Q: The target is a bacterial thioredoxin-dependent peroxiredoxin: MKPRQKTPNLELNLINDTQWSLHKQEADSFTLLIFYRGLHCPVCKKQLESVKNHLDDLTERGIHVIGISMDTEKRAKKAGEEWDIDELPIGYELSRKTAEEWGLYFSEGISDKEPELFSEPGMFLVNSDGTLYFSSVQSMPFARPSIEDVIKAVDFIKDKDYPARGEA

The starting binder is: NRLERLERRLDRLERRANSAYYREIRAKRKFRKAAKAFAEDGDSGVTEAELLQAYERYLRTKRILRALASQVARLQRRIARLRAQ

In silico complex, binder last:
């Protein structure tokens, strides 16, 4: 999948017991997808706490954000409570097939604290028409884009009407 | 036909529910900030009336979201039953 192309379907249940669909989003600018590894991941905790602390900045820029994992409902709700991030939309039970369509990496668990299989991090900005604007995918828990950098980038993009790059 | 009409109605409800979610997030955060400011000593700039107004706005967005989520779920079940016929 390349920038300017239509993104795959993404439909999820959220920890607040509602449903969420990417291609039904009517964000004024972007939908920001944050795929994270799951409850076992402390780096993911820090990332999602940072996103929560910037929710007002995202909202004011017309951005719909969501955190997404392959975790079970129980584990995702536990993350919402323990990480104090229940203000974020958190989708769970991302299927392997869907994660593959988004180009995510997968890891097998290496300890009793990890699930047997889970997706590695990914971050995507999706235009209101459902086409891809930006993607960042990691094979490991580290070296993710910061939310501050994403917000600064969005400000530049909107100010300059900057086109999606990476389309060739 | 009846199924196509219900599917278009479901699509509209889903779009409204997805939008209402993010409005509820904003209202909840404004209320929590107002509550924190009101609880702090001194002249915070937030009155009891302003705190109650923020709370009522939050409750309204929560109610709207729950109503839309319930309507979506009911319509999904109806469509699923019709498709199974």
């Amino acid at each position: 999948m390349k920038p300017r192309q239509k993104t795959p379907n993404l439909e999820l249940n959220l920890i607040n017991d509602t449903q969420w669909s990417l291609h039904k989003q009517e964000a004024d600018s972007f939908t920001l997808l944050i795929f994270y590894r799951g409850l076992h991941c402390p780096v993911c905790k820090k990332q999602l706490e940072s996103v929560k602390n910037h929710l007002d900045d995202l909202t004011e820029r017309g951005i719909h954000v969501i955190g997404i994992s392959m975790d079970t409902e129980k584990r995702a709700k536990k993350a919402g409570e323990e990480w104090d991030i229940d203000e974020l939309p958190i989708g769970y039970e991302l299927s392997r097939k869907t994660a593959e369509e988004w180009g995510l990496y997968f890891s097998e668990g290496i300890s009793d604290k990890e699930p047997e299989l889970f997706s590695e991090p990914g971050m995507f900005l999706v235009n209101s028409d459902g086409t891809l604007y930006f993607s960042s995918v990691q094979s490991m828990p580290f070296a993710r884009p910061s939310i501050e950098d994403v917000i600064k980038a969005v400000d530049f993009i909107k100010d300059k009407d900057y086109p999606a790059r990476g389309e060739a | 036909n009846r199924l196509e009409r219900l599917e278009r109605r479901l699509d509209r409800l889903e779009r409204r529910a997805n939008s209402a979610y993010y409005r509820e997030i904003r209202a909840k955060r404004k209320f929590r900030k107002a509550a924190k400011a009101f609880a702090e000593d001194g002249d915070s700039g937030v009155t009891e009336a302003e705190l109650l107004q923020a709370y009522e706005r939050y409750l309204r967005t929560k109610r709207i979201l729950r109503a839309l989520a319930s309507q979506v779920a009911r319509l999904q079940r109806r469509i699923a039953r019709l498709r199974a016929q």

A: All structures and binding effects here are computed predictions, not measurements.

Q: Is A17H/N18Q/E56R predicted to favour or disfavour binding?

A: It favours binding, and becomes the working design. On the binder's first helix, Q18 keeps asparagine's hydrogen bonds to target Q25 and the S21 backbone, while its longer side chain also reaches the Q19 backbone, W20 and K24. Binder H17 only grazes the target, and R56, on the second helix, makes no lasting contact. The extra reach of Q18 may explain the gain, but no mutation is isolated.

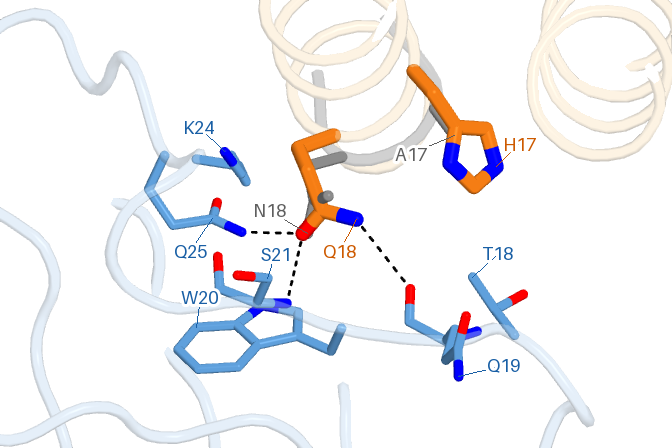
N18Q and A17H near target Q19, W20, S21 and Q25, with old side chains gray, new ones orange and target residues blue. These views use one predicted model apiece and draw its polar contacts as dashes; the text goes by what most predictions agree on, which may be fewer bonds.

Q: Tighter or looser predicted binding after R15A/Q18A/Y22L?

A: Far looser, with no reliable pose. The mutations remove binder R15's salt bridge to target E26, binder Q18's hydrogen-bonding amide, and binder Y22's ring, which lies against target H64, V65 and P89. Their shares of the loss cannot be separated here.

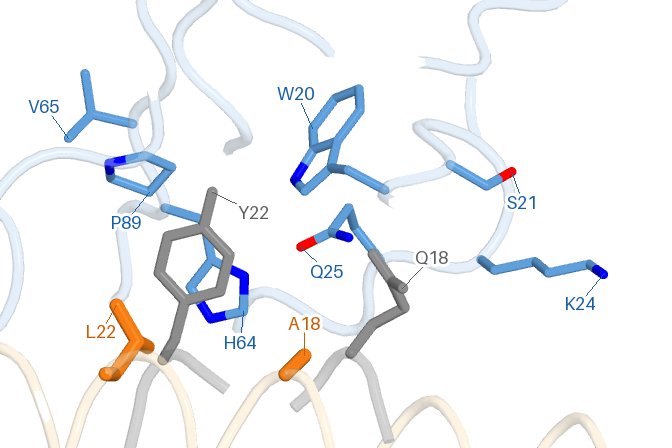
Y22L and Q18A with target W20, S21, Q25, H64 and P89.

Q: Is predicted binding lost with Q18L?

A: Yes, it declines sharply. Leucine still rests against target W20 and K24, but cannot hydrogen-bond to Q25 or the backbone of the strand carrying Q19 and S21. Similar bulk is evidently not enough, so those polar contacts appear central.

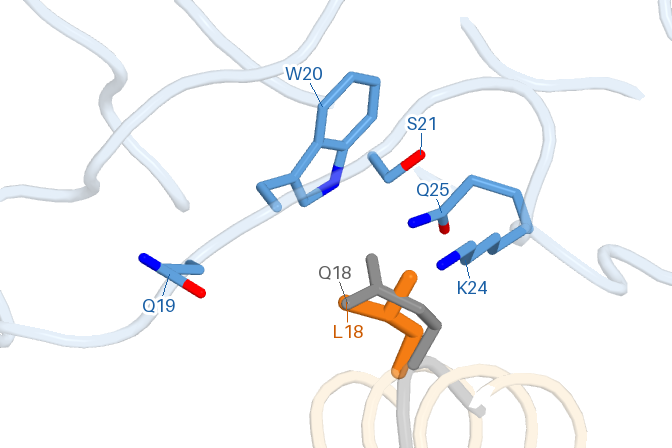
Q18L beside target Q19, W20, S21 and Q25.

Q: Does Y22Q favour or disfavour binding in the model?

A: It strongly disfavours it. Tyrosine covers target H64, V65 and P89 and hydrogen-bonds to W20 and the V65 backbone. Glutamine keeps only the H64 contact, and binder Q18 also loses its bond to target S21. This patch seems to need a broad ring.

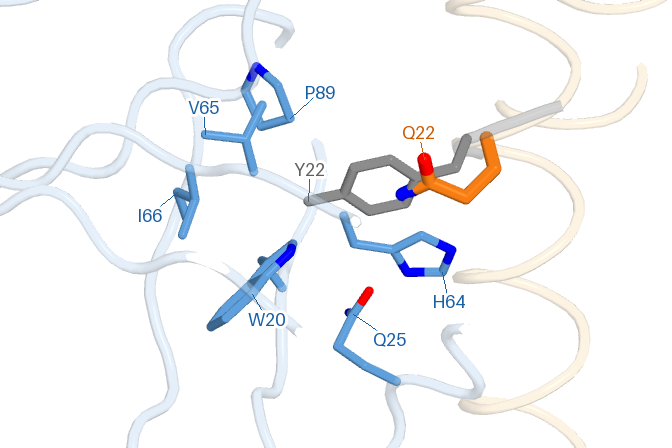
Y22Q facing target W20, H64, V65 and P89.

Q: Should binding be tighter or looser after R32Q?

A: Neither, really, so the mutation is not kept. Binder R32 forms a salt bridge with E87 on a target loop, which glutamine hardly reaches. The pair looks dispensable, as solvent-exposed salt bridges often are.

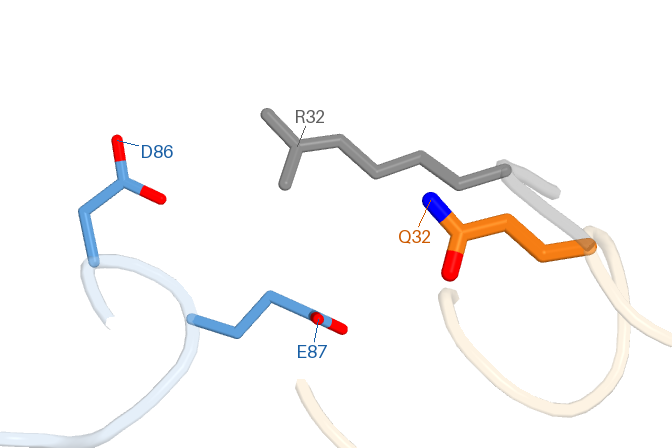
R32Q near target D86 and E87.

Q: Is binding expected to be lost with I25M?

A: No, it's gained, and M25 joins the working design. Both side chains sit against target P89, and binder Q18 now also presses on target S21, although the bridge from binder R32 to target E87 goes. Flexible, unbranched methionine may fit this nonpolar spot better, but the contacts say little about why.

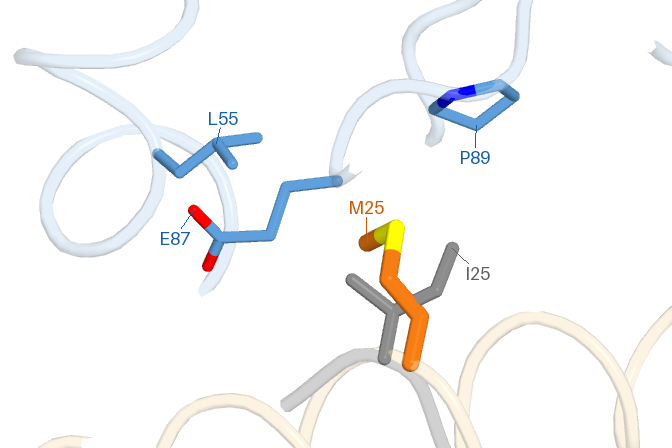
I25M among target L55, E87 and P89.

Q: Do the predictions have D11N/E14K/R15I favouring or disfavouring binding?

A: Disfavouring it, and the binder adopts a different pose. Binder D11 and E14 had paired with target K24, and binder R15 with target E26. Now K14 pairs with target D28, and I15 lies against target T59 and E60. The original charges may together help position this end of the helix.

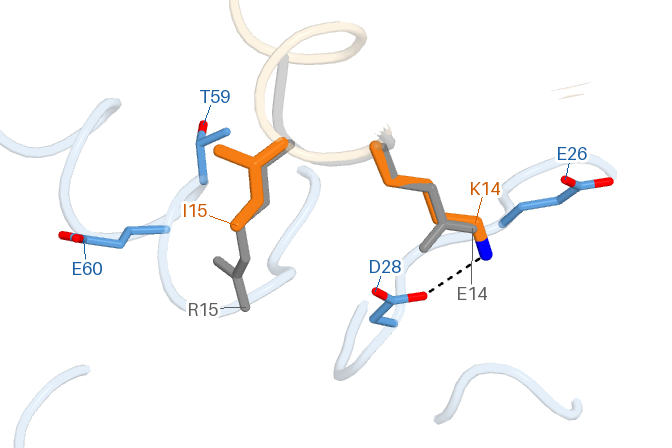
R15I and E14K with target E26, D28, T59 and E60, the old binder laid onto the new pose.

Q: Tighter or looser after R29H, as modelled?

A: Neither, and the working design stands. Histidine gives up arginine's salt bridges to target D56 and E87, but still leans on L55 and hydrogen-bonds to E87. A full positive charge seems unnecessary here.

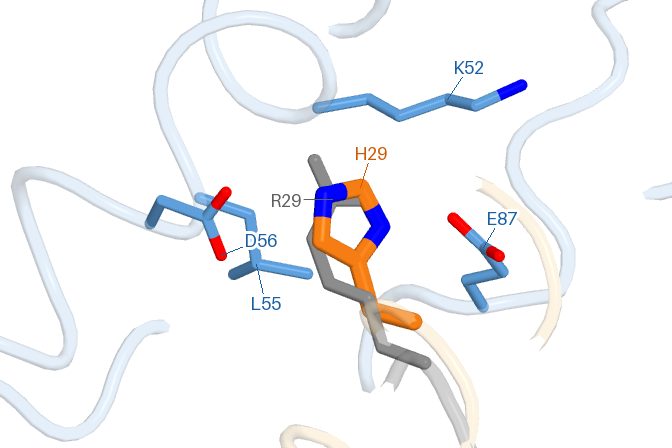
R29H near target L55, D56 and E87.

Q: Is computed binding lost with E14D/R15N/R29Y?

A: Yes, by a large margin. The shorter D14 no longer bridges to target K24, N15 gives up the pairing with target E26, and Y29 leaves target L55 and E87 for D56, T59 and E60. Binder Q18 also loses its bond to the target's Q19 backbone. With both ends of the interface disturbed, no single mutation can be blamed.

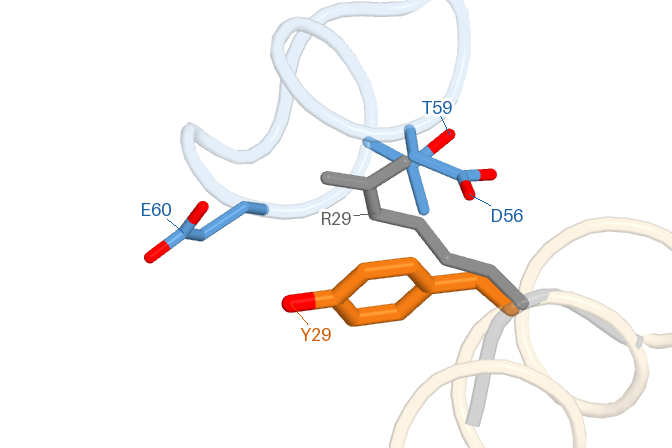
R29Y with target D56, T59 and E60, the old binder laid onto the new pose.

Q: Would E14N/R15F/R29N be expected to favour or disfavour binding?

A: It heavily disfavours it. N14 scarcely reaches target K24, and F15 touches target E26 without complementing its charge. N29 stays on target L55 and hydrogen-bonds to D56, but loses E87. Replacing binder R15 is again part of a loss, though again in company.

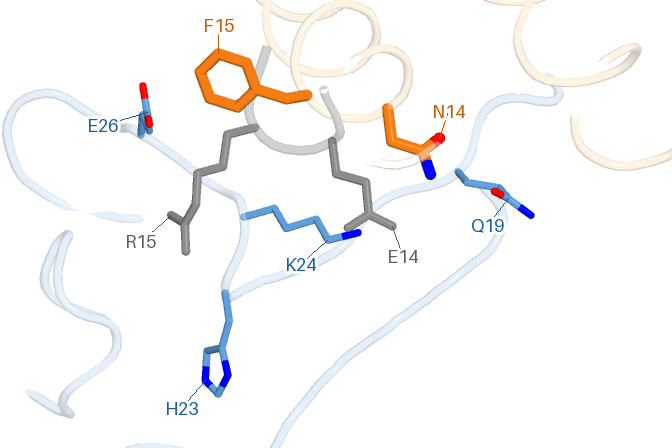
R15F and E14N beside target Q19, K24 and E26.

Q: Is the prediction tighter or looser after Y21L/R32F/K33P?

A: Neither, so none is carried forward. Leucine keeps tyrosine's contacts with target L14, T18 and P89, dropping N16. F32 and P33 have no stable partners, so binder K33's bridge to target D56 disappears. Even with helix-disrupting proline, this stretch of the binder seems forgiving.

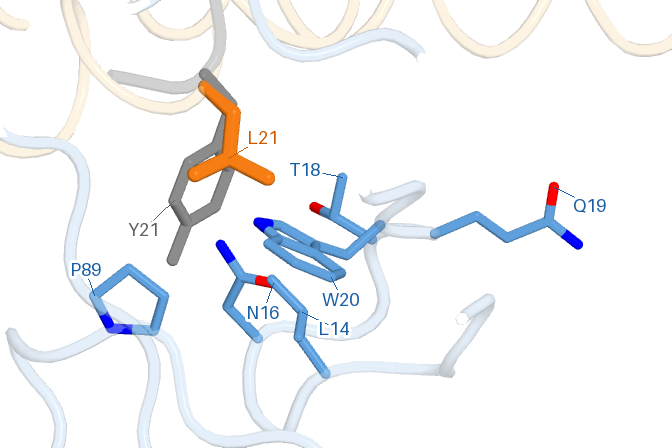
Y21L against target L14, N16, T18 and P89.

Q: Is binding lost in the model with R15N/Q18E/R26Q?

A: Yes, it falls steeply, and no convincing pose emerges. Glutamate has glutamine's shape, but when charged it cannot donate hydrogen bonds to the target's backbone carbonyls. That could suffice, though binder R15's bridge to target E26 is also removed, and binder R26, which rested on target T59, is changed too.

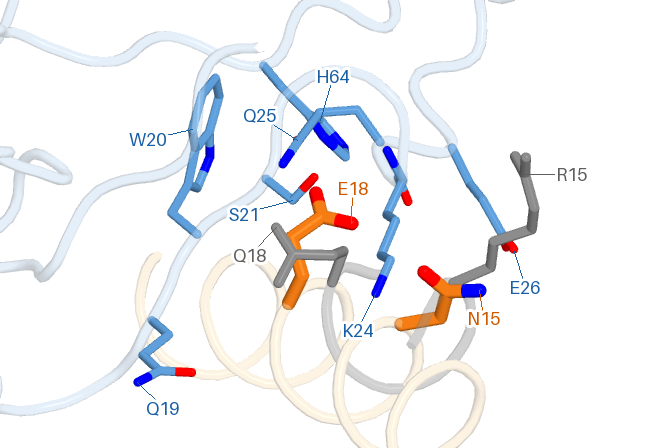
Q18E and R15N near target Q19, S21, Q25 and E26.

Q: Is Y21L/R26K/R29H modelled as favouring or disfavouring binding?

A: Favouring it, and this becomes the working design. L21 sits on target L14 and P89, K26 retains the contact with target T59, and H29 meets target L55 and E87. Binder H17, Q18 and M25 gain packing against target Q19, Q25 and L55, respectively. Smaller side chains may let the helix settle better, but R29H alone was neutral, and the credit cannot be assigned.

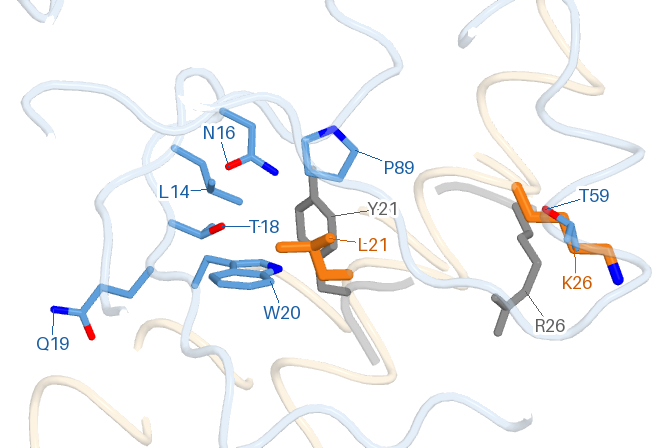
Y21L and R26K with target L14, T59 and P89.

Q: Tighter or looser predicted binding after L21V/H29R/L65I?

A: Neither, really, and the working design stays. Valine loses target P89 and only brushes L14, while arginine restores the bridges to target D56 and E87. I65, on the second helix, touches target T18. The changes may offset one another, or each may matter little.

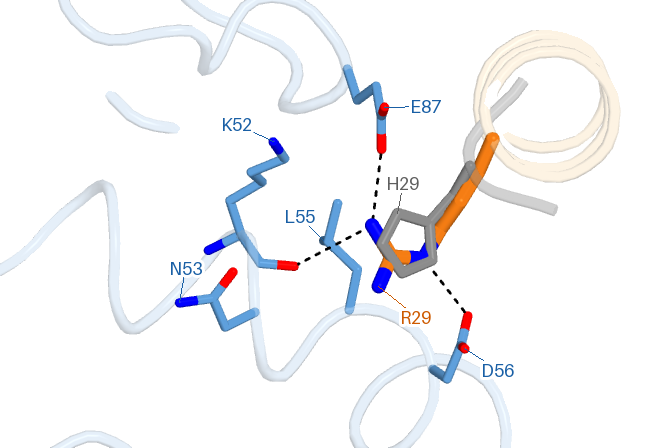
H29R near target K52, L55, D56 and E87.

Q: Is predicted binding lost with E14Q/Y22W/L65S?

A: No, it's preserved, though with no gain to carry forward. Tryptophan covers target H64, V65 and P89 as tyrosine did, hydrogen-bonding to H64 instead of W20 and V65. That suggests the ring matters more than tyrosine's particular bonds. Q14 replaces the salt bridge to target K24 with a hydrogen bond, and S65 sheds a marginal contact.

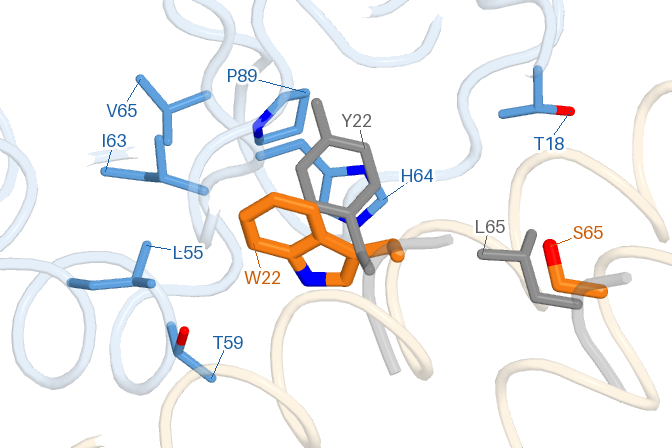
Y22W and L65S with target T18, H64, V65 and P89.

Q: Does K28Q favour or disfavour computed binding?

A: It does neither, and K28 stays. Glutamine loses lysine's salt bridge to target D86 but still lies against E87. As with binder R32, pairing charges with this acidic loop appears optional.

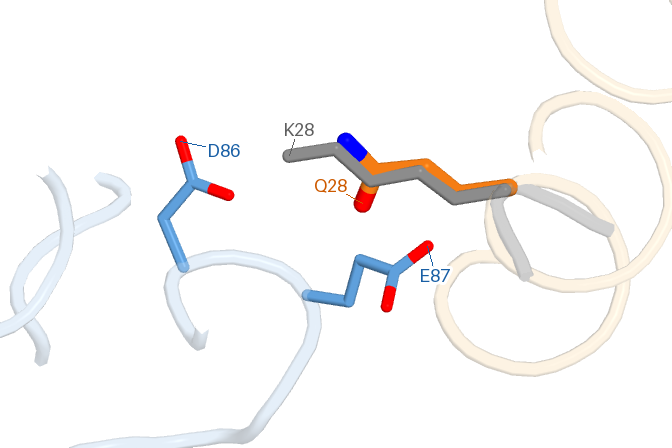
K28Q beside target D86 and E87.

Q: Should binding be tighter or looser after A67R?

A: Neither, so it is set aside. This position on the binder's second helix has no persistent target contact as alanine or arginine, which probably explains the indifference.

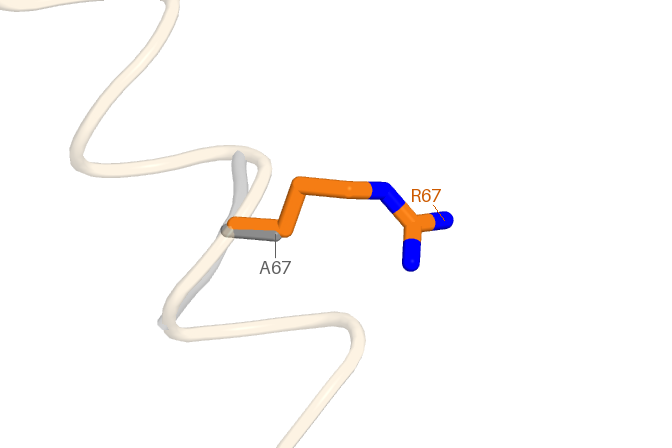
A67R, with no target residue close enough to be drawn.

Q: Is binding expected to be lost with E14R/Y22W/L65G?

A: No, it's preserved, and the working design is unchanged. W22 again covers target H64, V65 and P89, while G65 makes no lasting contact. R14 comes close to the like-charged target K24, but finds a salt bridge to target E11 and a hydrogen bond to S21. An acid at binder position 14 therefore seems unnecessary, at least while R15 remains.

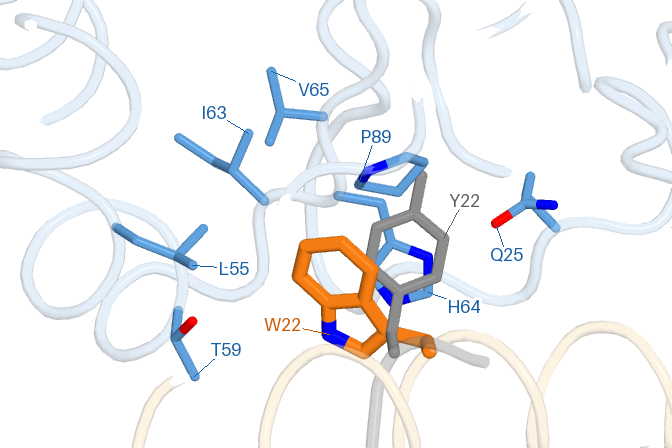
Y22W against target H64, V65 and P89.

Q: Which design comes out best overall?

A: The one carrying A17H/N18Q/Y21L/I25M/R26K/R29H/E56R, which has a confidently modelled interface and is predicted to bind far better than the start: NRLERLERRLDRLERRHQSALYREMKAKHKFRKAAKAFAEDGDSGVTEAELLQAYRRYLRTKRILRALASQVARLQRRIARLRAQ

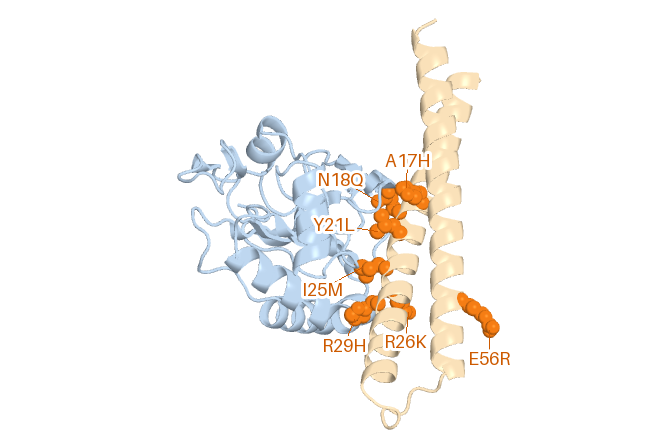
The whole final complex, with the target pale blue, the binder pale orange and side chains that differ from the start as orange spheres.

Q: What does this target want from a binder?

A: The predictions favour a helix anchored at binder positions 18 and 22. Position 18 suits glutamine, whose amide bonds to target Q25 and the Q19 and S21 backbone. Position 22 suits a large aromatic, tyrosine or tryptophan, over target H64, V65 and P89. Beside them, methionine is preferred to isoleucine at binder position 25, against target L55 and P89, and leucine serves at 21, against target L14 and P89.

Binder R15 is worth keeping opposite target E26: every design replacing it fares worse, although it is never changed alone. Binder position 29 accepts histidine or arginine, both reaching target L55 and E87. There is more freedom at binder positions 14, 28, 32 and 33 and at the second-helix positions 65 and 67.

The predictions argue against removing the amide at binder position 18, putting a non-aromatic side chain at 22, or stripping the charges that face target K24 and E26 all at once.